# Substitutions in a nanobody directed against a DUF4399 domain-containing protein

The target is a DUF4399 domain-containing protein: MLKATILTASLSAFALPAFADNHDHGDQMAMRTPAPEGAEVYLISPADGATVSNPMTFRFGARGIGIAPAGIDASDTGHHHLLINVDPEEVDFSQSLPSDDRHRHFGGGQTEATLELPAGTHTFMLVMGDHFHIPHDPPIMSQPITVTVE

The starting nanobody, numbered sequentially along its chain, is: EVQLVESGGGLVQPGGSLTLSCAASGFTFSRYRMAWYRQAPGKKRELVAGISVSSRAKYMDSVKGRFTISRDNAKNSVYLQMNSLRAEDTAVYYCATEVDNPRYERNRWTRILWGQGTLVTVSS

This is the structural model for those sequences.
């Protein structure tokens, strides 16, 4: 009942009177997009514990969810966000993820990235975001990894 | 060159209304999502409302029922109608998008593009 109610709330937004206006008012949807059952996200590379040199290349994986660019609200899709030196406990799942050097959006649907980072130890984690960069419900997150940059 | 220009901010009493506008140029407007974010002093910038390519909207819980986002693809514009304004709505409001820009390197992360912002002050 509750899960269907959340999906119904998204469907209810489709019935709003925006269809009569000169402006495209948009249907209302629930804030967080439901995660597809069994969806996973993971770093293909680098591996946890790796030592790498700059420039370093990340390869992103996903299972049980499709990849779509930001702004495309297709069912069962999202795009990768790479969190760099972010404690998982700091993530606000009720909001659009920040866009900054520690929260990298891959909103074109790209699944690879080449970055340069300062020498030292860094942590990395992937979070899937919907078409507005909001984490799914429940969140689709990788385990954090630790990588040393020479 | 992509440009987003917000307007419509100002001083308003609690319970009042404002309409924010954002004029967009330099990209194919109808192919991209648009959003309004806000940043209050000392706070992180937060998503207020977004409107997808297929014209579906999302709202943060505290503004749902009071704010309405809309877009006019013929005018390359996105709007935020704000009703029943409260003191906690005081912030700089930013129009935002993400576009494919051939100037960005492949394998780089996507940038959110922002306007300069328009100040909304809700005070009696």
């Amino acid at each position: 009942m509750l899960k269907a109610t959340i999906l119904t709330a998204s469907l209810s937004a489709f019935a709003l009177p925006a269809f009569a206006d000169n402006h495209d008012h948009g249907d209302q949807m629930a804030m967080r997009t439901p995660a597809p059952e069994g969806a996973e996200v993971y770093l293909i590379s680098p591996a946890d514990g790796a030592t790498v040199s700059n420039p370093m290349t990340f390869r992103f994986g996903a299972r049980g969810i499709g990849i779509a660019p930001a702004g495309i609200d297709a069912s069962d899709t999202g795009h990768h966000h790479l969190l760099i030196n972010v404690d998982p406990e700091e993530v606000d799942f009720s909001q659009s993820l920040p866009s900054d050097d520690r929260h990298r959006h891959f909103g074109g649907g790209q699944t690879e990235a080449t970055l340069e980072l300062p020498a030292g130890t860094h942590t990395f984690m992937l979070v899937m975001g919907d078409h507005f960069h909001i984490p799914h419900d429940p969140p689709i997150m990788s385990q954090p990894i630790t990588v040393t940059v020479e | 060159e992509v440009q987003l220009v917000e307007s419509g901010g100002g001083l308003v009493q609690p319970g009042g209304s404002l309409t924010l506008s954002c004029a967009a140029s330099g990209f194919t407007f109808s192919r991209y999502r648009m959003a309004w974010y806000r940043q209050a002093p000392g706070k992180k910038r937060e998503l207020v409302a977004g409107i997808s390519v297929s014209s579906r909207a999302k709202y943060m819980d505290s503004v749902k029922g009071r704010f309405t986002i809309s877009r006019d693809n013929a005018k390359n514009s996105v709007y935020l109608q704000m009703n029943s304004l409260r003191a906690e709505d005081t912030a700089v409001y930013y129009c935002a998008t993400e576009v494919d820009n051939p100037r960005y390197e492949r394998n780089r992360w996507t940038r959110i593009l922002w306007g300069q912002g328009t100040l909304v002050t809700v005070s009696s």

All structures and outcomes below are computed predictions, and none has been tested experimentally.

## CDR3 and the flanks of CDR1 and CDR2

Once N107D is introduced, the nanobody is predicted to bind more tightly. In CDR3, N107 rests against target T114, whereas the aspartate hardly reaches it. The gains lie with its neighbours: binder R106 packs against target E112 and forms a backbone hydrogen bond with target T114, while binder W109 meets target L115. The loop may therefore sit better along this target strand. The mutant becomes the running best.

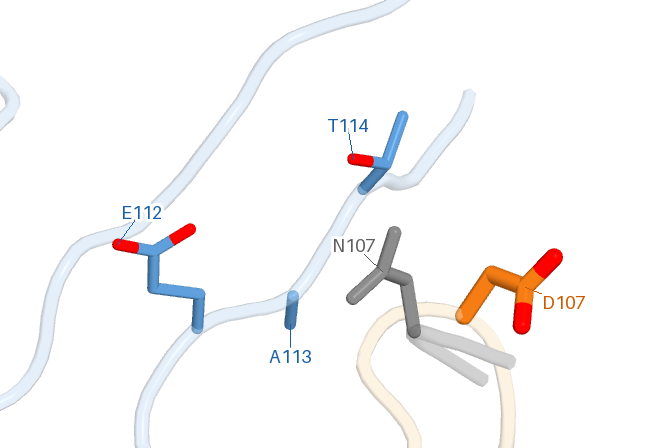
N107D near target E112, A113 and T114, with the old side chain gray, the new one orange and target residues blue. In every panel, a dashed line is a polar contact in that particular model; the text follows the consensus of the predictions, so the two can differ.

As a variant of the running best, M34Y/W109E is modelled as a far weaker binder. Position 34 in CDR1 only grazes target F132 with either residue. In CDR3, W109 covers target R104, F106 and L115; glutamate forms a salt bridge with the arginine but leaves the two hydrophobic residues, and the pose shifts. Lost packing is a plausible cause, although this mutant cannot separate the two substitutions.

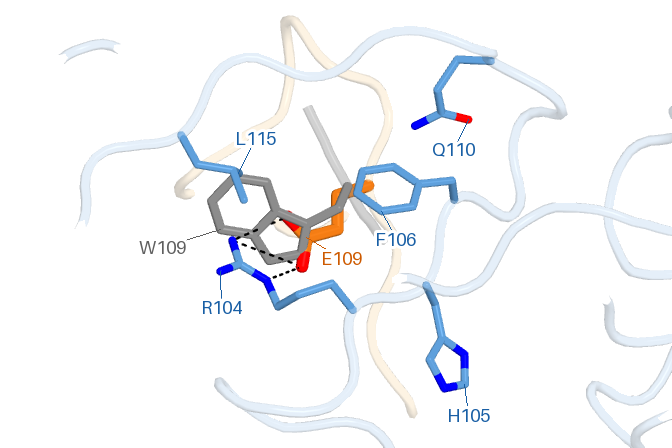
W109E beside target R104, F106 and L115.

As far as predicted binding goes, E98R is strongly detrimental. The CDR3 glutamate lies against target H133 and hydrogen bonds to it, whereas the arginine mutant cannot be placed reliably. A longer, positive side chain probably makes a poor partner for this histidine.

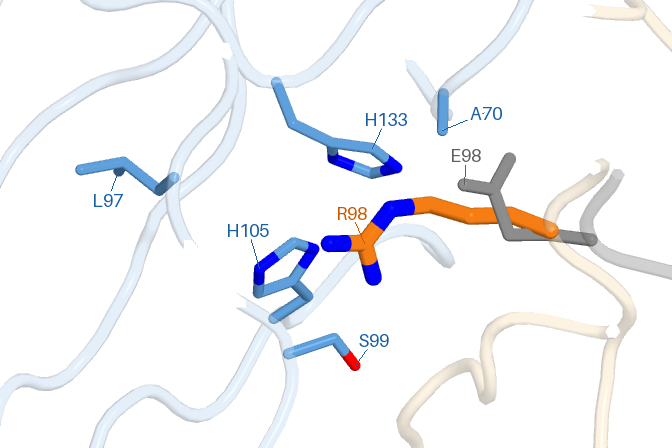
E98R superimposed on the earlier pose, near target H105 and H133.

With G50N in place, the nanobody is expected to bind far more weakly. G50 in CDR2 makes only marginal contact with target F132, and the mutant yields no dependable complex. The site may lack room for a side chain or need glycine's backbone freedom.

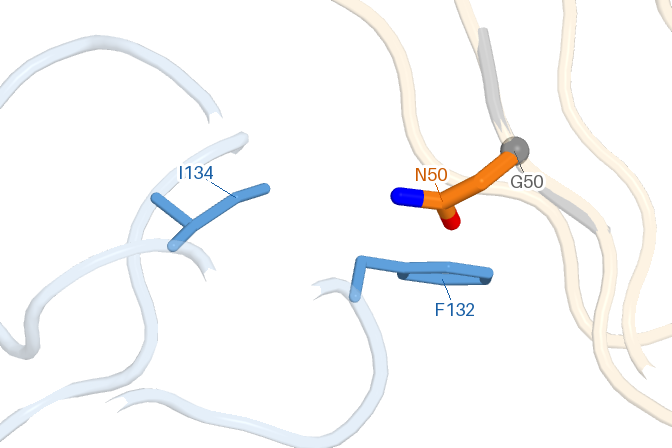
G50N overlaid on the earlier pose, with target F132 and I134.

Relative to the running best, R111Y is a weaker predicted binder. The CDR3 arginine skirts target S99 and D101, and tyrosine skirts only S99. The pose shifts, and binder R106 loses its salt bridge to target E112 and its backbone bond to target T114. Since position 111 touches so little, the cost appears indirect.

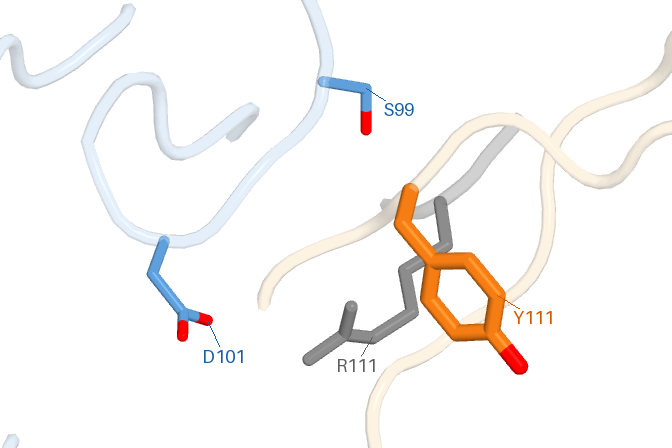
R111Y near target S99 and D101.

## CDR2 at target D73

For binding the target, S52Q/R56N is computed to be highly detrimental. Both original residues converge on target D73, the serine through a hydrogen bond and the arginine through a salt bridge and a bond to its backbone. No trustworthy pose emerges for the mutant. Crowding at position 52, loss of charge at 56, or both could be responsible.

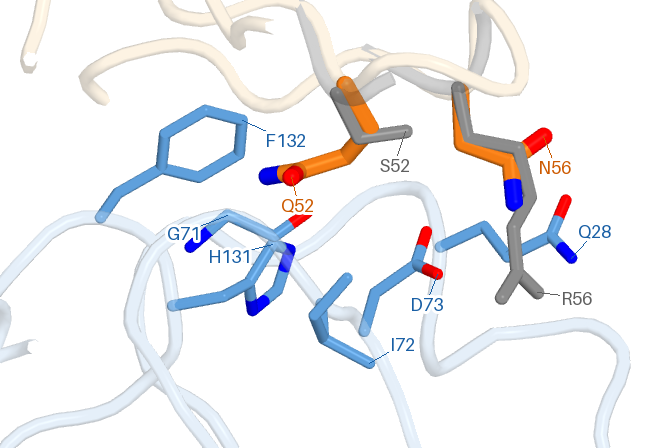
S52Q/R56N placed on the earlier pose, around target G71, I72 and D73.

Once R56Y is introduced, the nanobody becomes a far weaker binder in the prediction. Tyrosine leans against target D73 but retains neither the salt bridge nor the hydrogen bond. The pose moves, and binder K58 and W109 lose packing with target M31 and L115, respectively. This single substitution suggests that the positive charge facing the aspartate matters.

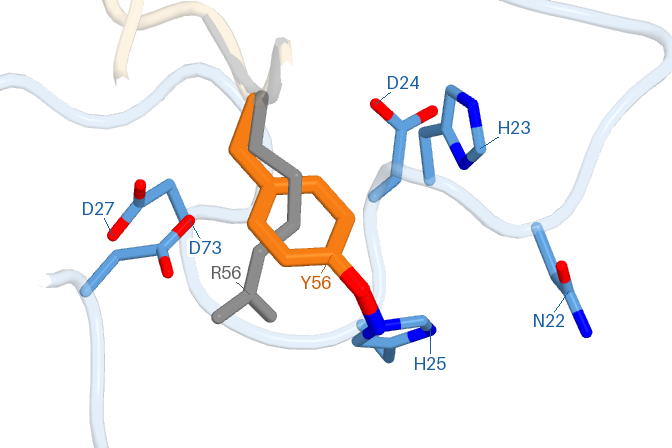
R56Y with the old binder laid onto the new pose, near target D24, D27 and D73.

## CDR3 and the start of CDR2

Set against the running best, E98K is predicted to be a much weaker binder. The glutamate that hydrogen bonds to target H133 is removed, and the mutant has no well-defined binding mode. Lysine and arginine fare alike, which implies that position 98 tolerates long, positive side chains poorly.

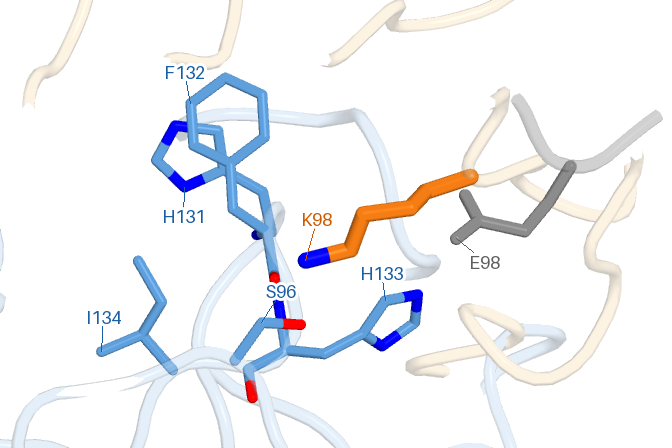
E98K mapped onto the earlier pose, with target F132, H133 and I134.

As far as modelled binding goes, I51L/P102M is beneficial. Position 51 in CDR2 remains at the edge of target F132, while position 102 in CDR3 goes from brushing target G108 to having no consistent contact. The pose adjusts, bringing binder V53 against target G71 but costing binder R106 contacts with target E112 and T114. These changes do not clearly explain the gain, and neither substitution can be credited alone. Both are carried forward.

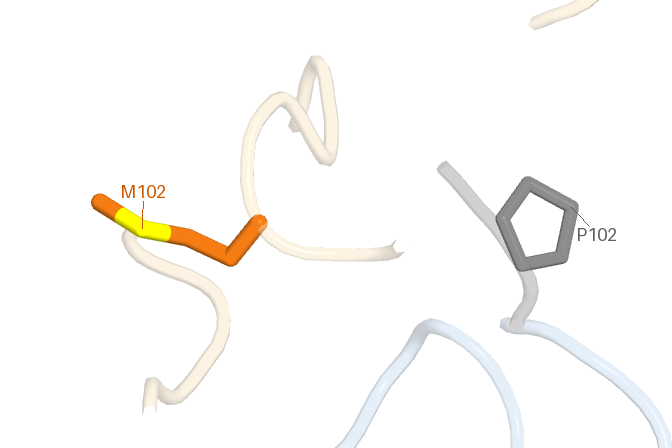
P102M with the old binder laid onto the new pose and no target residue close enough to draw.

When W109E is introduced alone, predicted binding weakens. Glutamate still touches target R104 and F106, as tryptophan does in this background, and adds a salt bridge to R104, but binder T110 loses its packing against target H105. The charge pair apparently cannot replace a broad aromatic face, which suits both an arginine and a phenylalanine as partners.

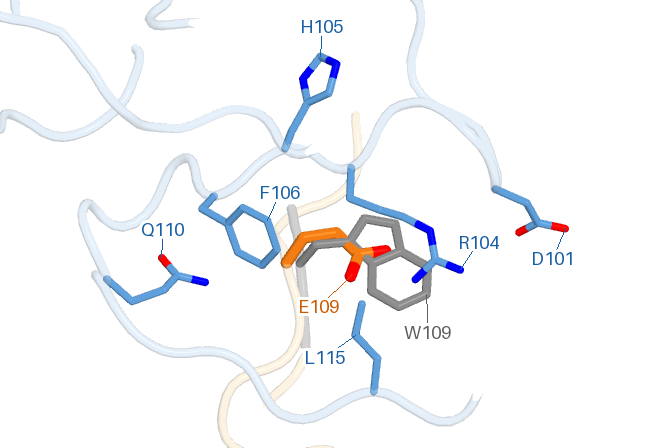
W109E among target R104, H105 and F106.

## CDR1 and the target histidines

As a variant of the running best, R33Y is a stronger predicted binder. The CDR1 arginine lies against target G71 and F132. Tyrosine keeps both contacts, reaches target A70 and hydrogen bonds to target H133. Nearby, binder E98 gains a hydrogen bond to target H105, and binder I112 meets target H133. A ring tipped with a hydroxyl seems well matched to this partly hydrophobic, partly polar patch. The substitution joins the running best.

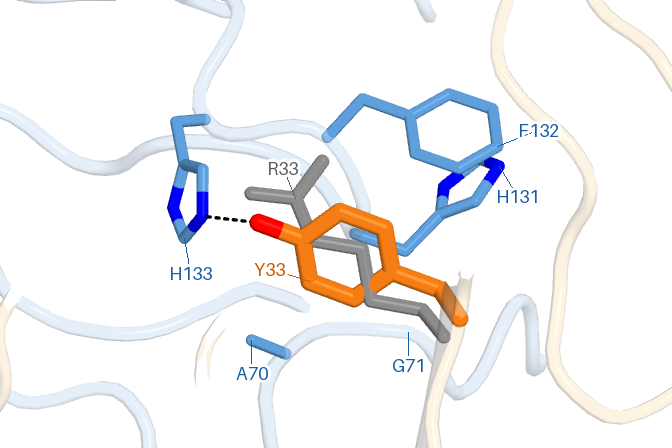
R33Y with target A70, G71, F132 and H133.

In terms of computed binding, E98D is roughly neutral. Aspartate preserves the hydrogen bonds to target H105 and H133 and adds contact with target A70. Taken with the lysine and arginine mutants, this suggests that the carboxylate matters more than its exact reach. The running best keeps E98.

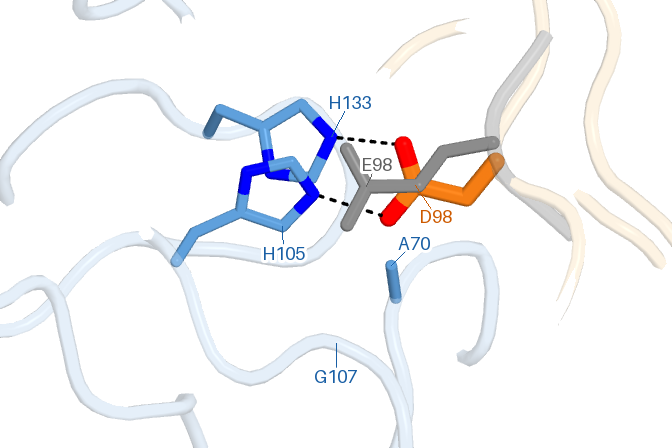
E98D with target A70, H105 and H133.

Once Y33M/R106V is introduced, the nanobody is expected to bind less tightly. Methionine retains target G71 and F132 but loses the contact with A70 and the bond to H133, and binder E98 lets go of target H105. In CDR3, valine packs against target P55, T114, L115 and E116, where arginine only grazes T114. The losses around position 33 may outweigh this added packing, though the two effects are not isolated.

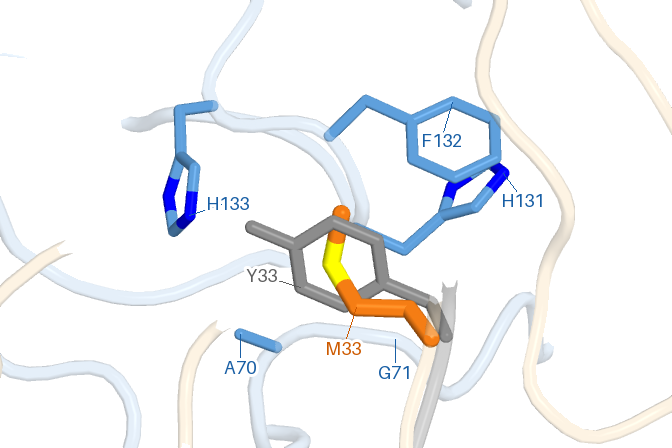
Y33M facing target A70, G71, F132 and H133.

Compared with the running best, Y33R/S52R is modelled as a far weaker binder. It removes the tyrosine bonded to target H133 and the serine bonded to target D73, and its placement is too uncertain to assign new contacts. The reversion undoes an earlier gain, and arginine may be too bulky at position 52 despite its complementary charge.

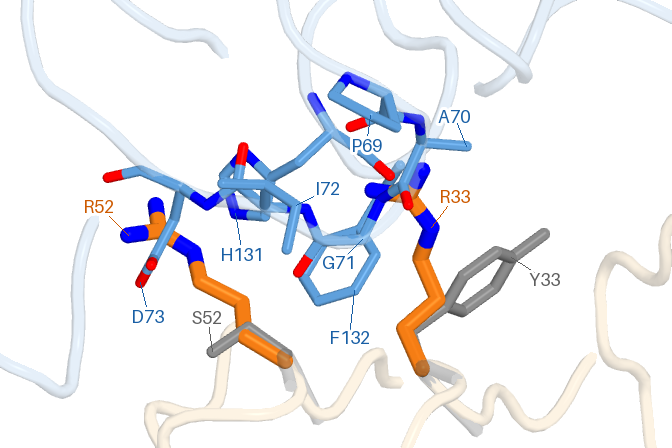
Y33R/S52R superimposed on the earlier pose, near target G71, D73 and F132.

As far as predicted affinity goes, Y33F/R106L is detrimental. Phenylalanine keeps the packing against target A70, G71 and F132 but has no hydroxyl for target H133. Leucine replaces the arginine's glancing contact with packing against target P55, T114 and E116. The result is consistent with a useful tyrosine hydroxyl, but a cost of replacing binder R106 could equally explain both this mutant and Y33M/R106V.

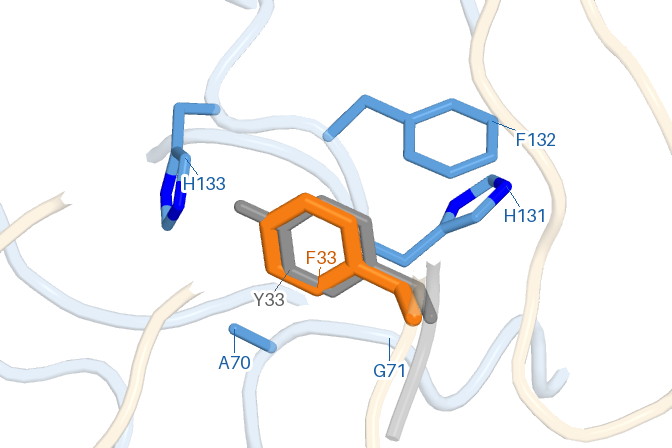
Y33F beside target A70, G71, F132 and H133.

## The CDR3 aromatic site and the edge of CDR2

With W109Y introduced, the nanobody is predicted to bind neither more tightly nor more weakly. Tyrosine maintains the contacts with target R104 and F106 and also reaches target L115. Alongside the glutamate result, this points to a preference for an aromatic ring that either residue can satisfy. W109 is retained.

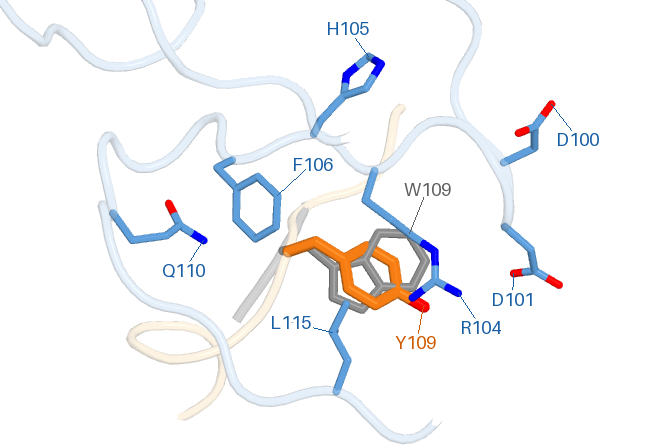
W109Y against target R104, F106 and L115.

As a variant of the running best, A57T is computed to be about equally effective. The CDR2 alanine scarcely meets target M29, and threonine scarcely meets target F132. Binder E46 and S52 gain packing against target D27 and F132, respectively, without evident benefit. Position 57 appears peripheral, and the substitution is not kept.

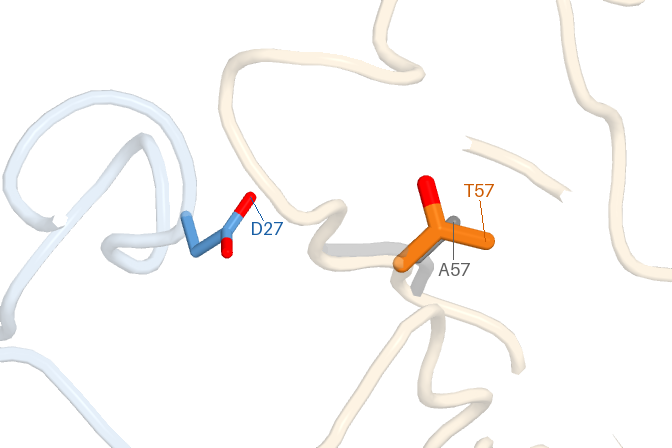
A57T near target D27.

## The interface as a whole

The best design overall is R33Y/I51L/P102M/N107D. It has a confidently modelled interface and is predicted to bind far better than the starting nanobody.

Its sequence is: EVQLVESGGGLVQPGGSLTLSCAASGFTFSRYYMAWYRQAPGKKRELVAGLSVSSRAKYMDSVKGRFTISRDNAKNSVYLQMNSLRAEDTAVYYCATEVDNMRYERDRWTRILWGQGTLVTVSS

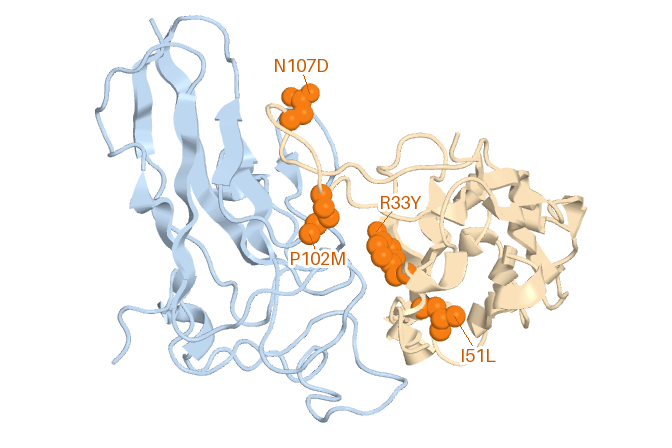
The final complex, with the target pale blue, the binder pale orange and side chains that differ from the start as orange spheres.

The predictions favor a binder that meets target F132 and the histidines H105 and H133 with tyrosine at position 33 and an acidic residue at 98. They also favor an aromatic ring at 109 against target R104 and F106, and arginine at 56 facing target D73, supported by binder S52 and S54. Aspartate at 107 and the pair L51/M102 help despite making little direct contact. Binder K58, which forms a salt bridge with target D130, and the framework residues Y37 and L47, which lie against target S96, also carry the interface, although no mutant probes them.

The predictions disfavor lysine or arginine at 98, glutamate at 109, asparagine at 50 and tyrosine at 56 or 111. Larger residues at 52 and hydrophobic residues at 106 also warrant caution, though that evidence comes only from double mutants.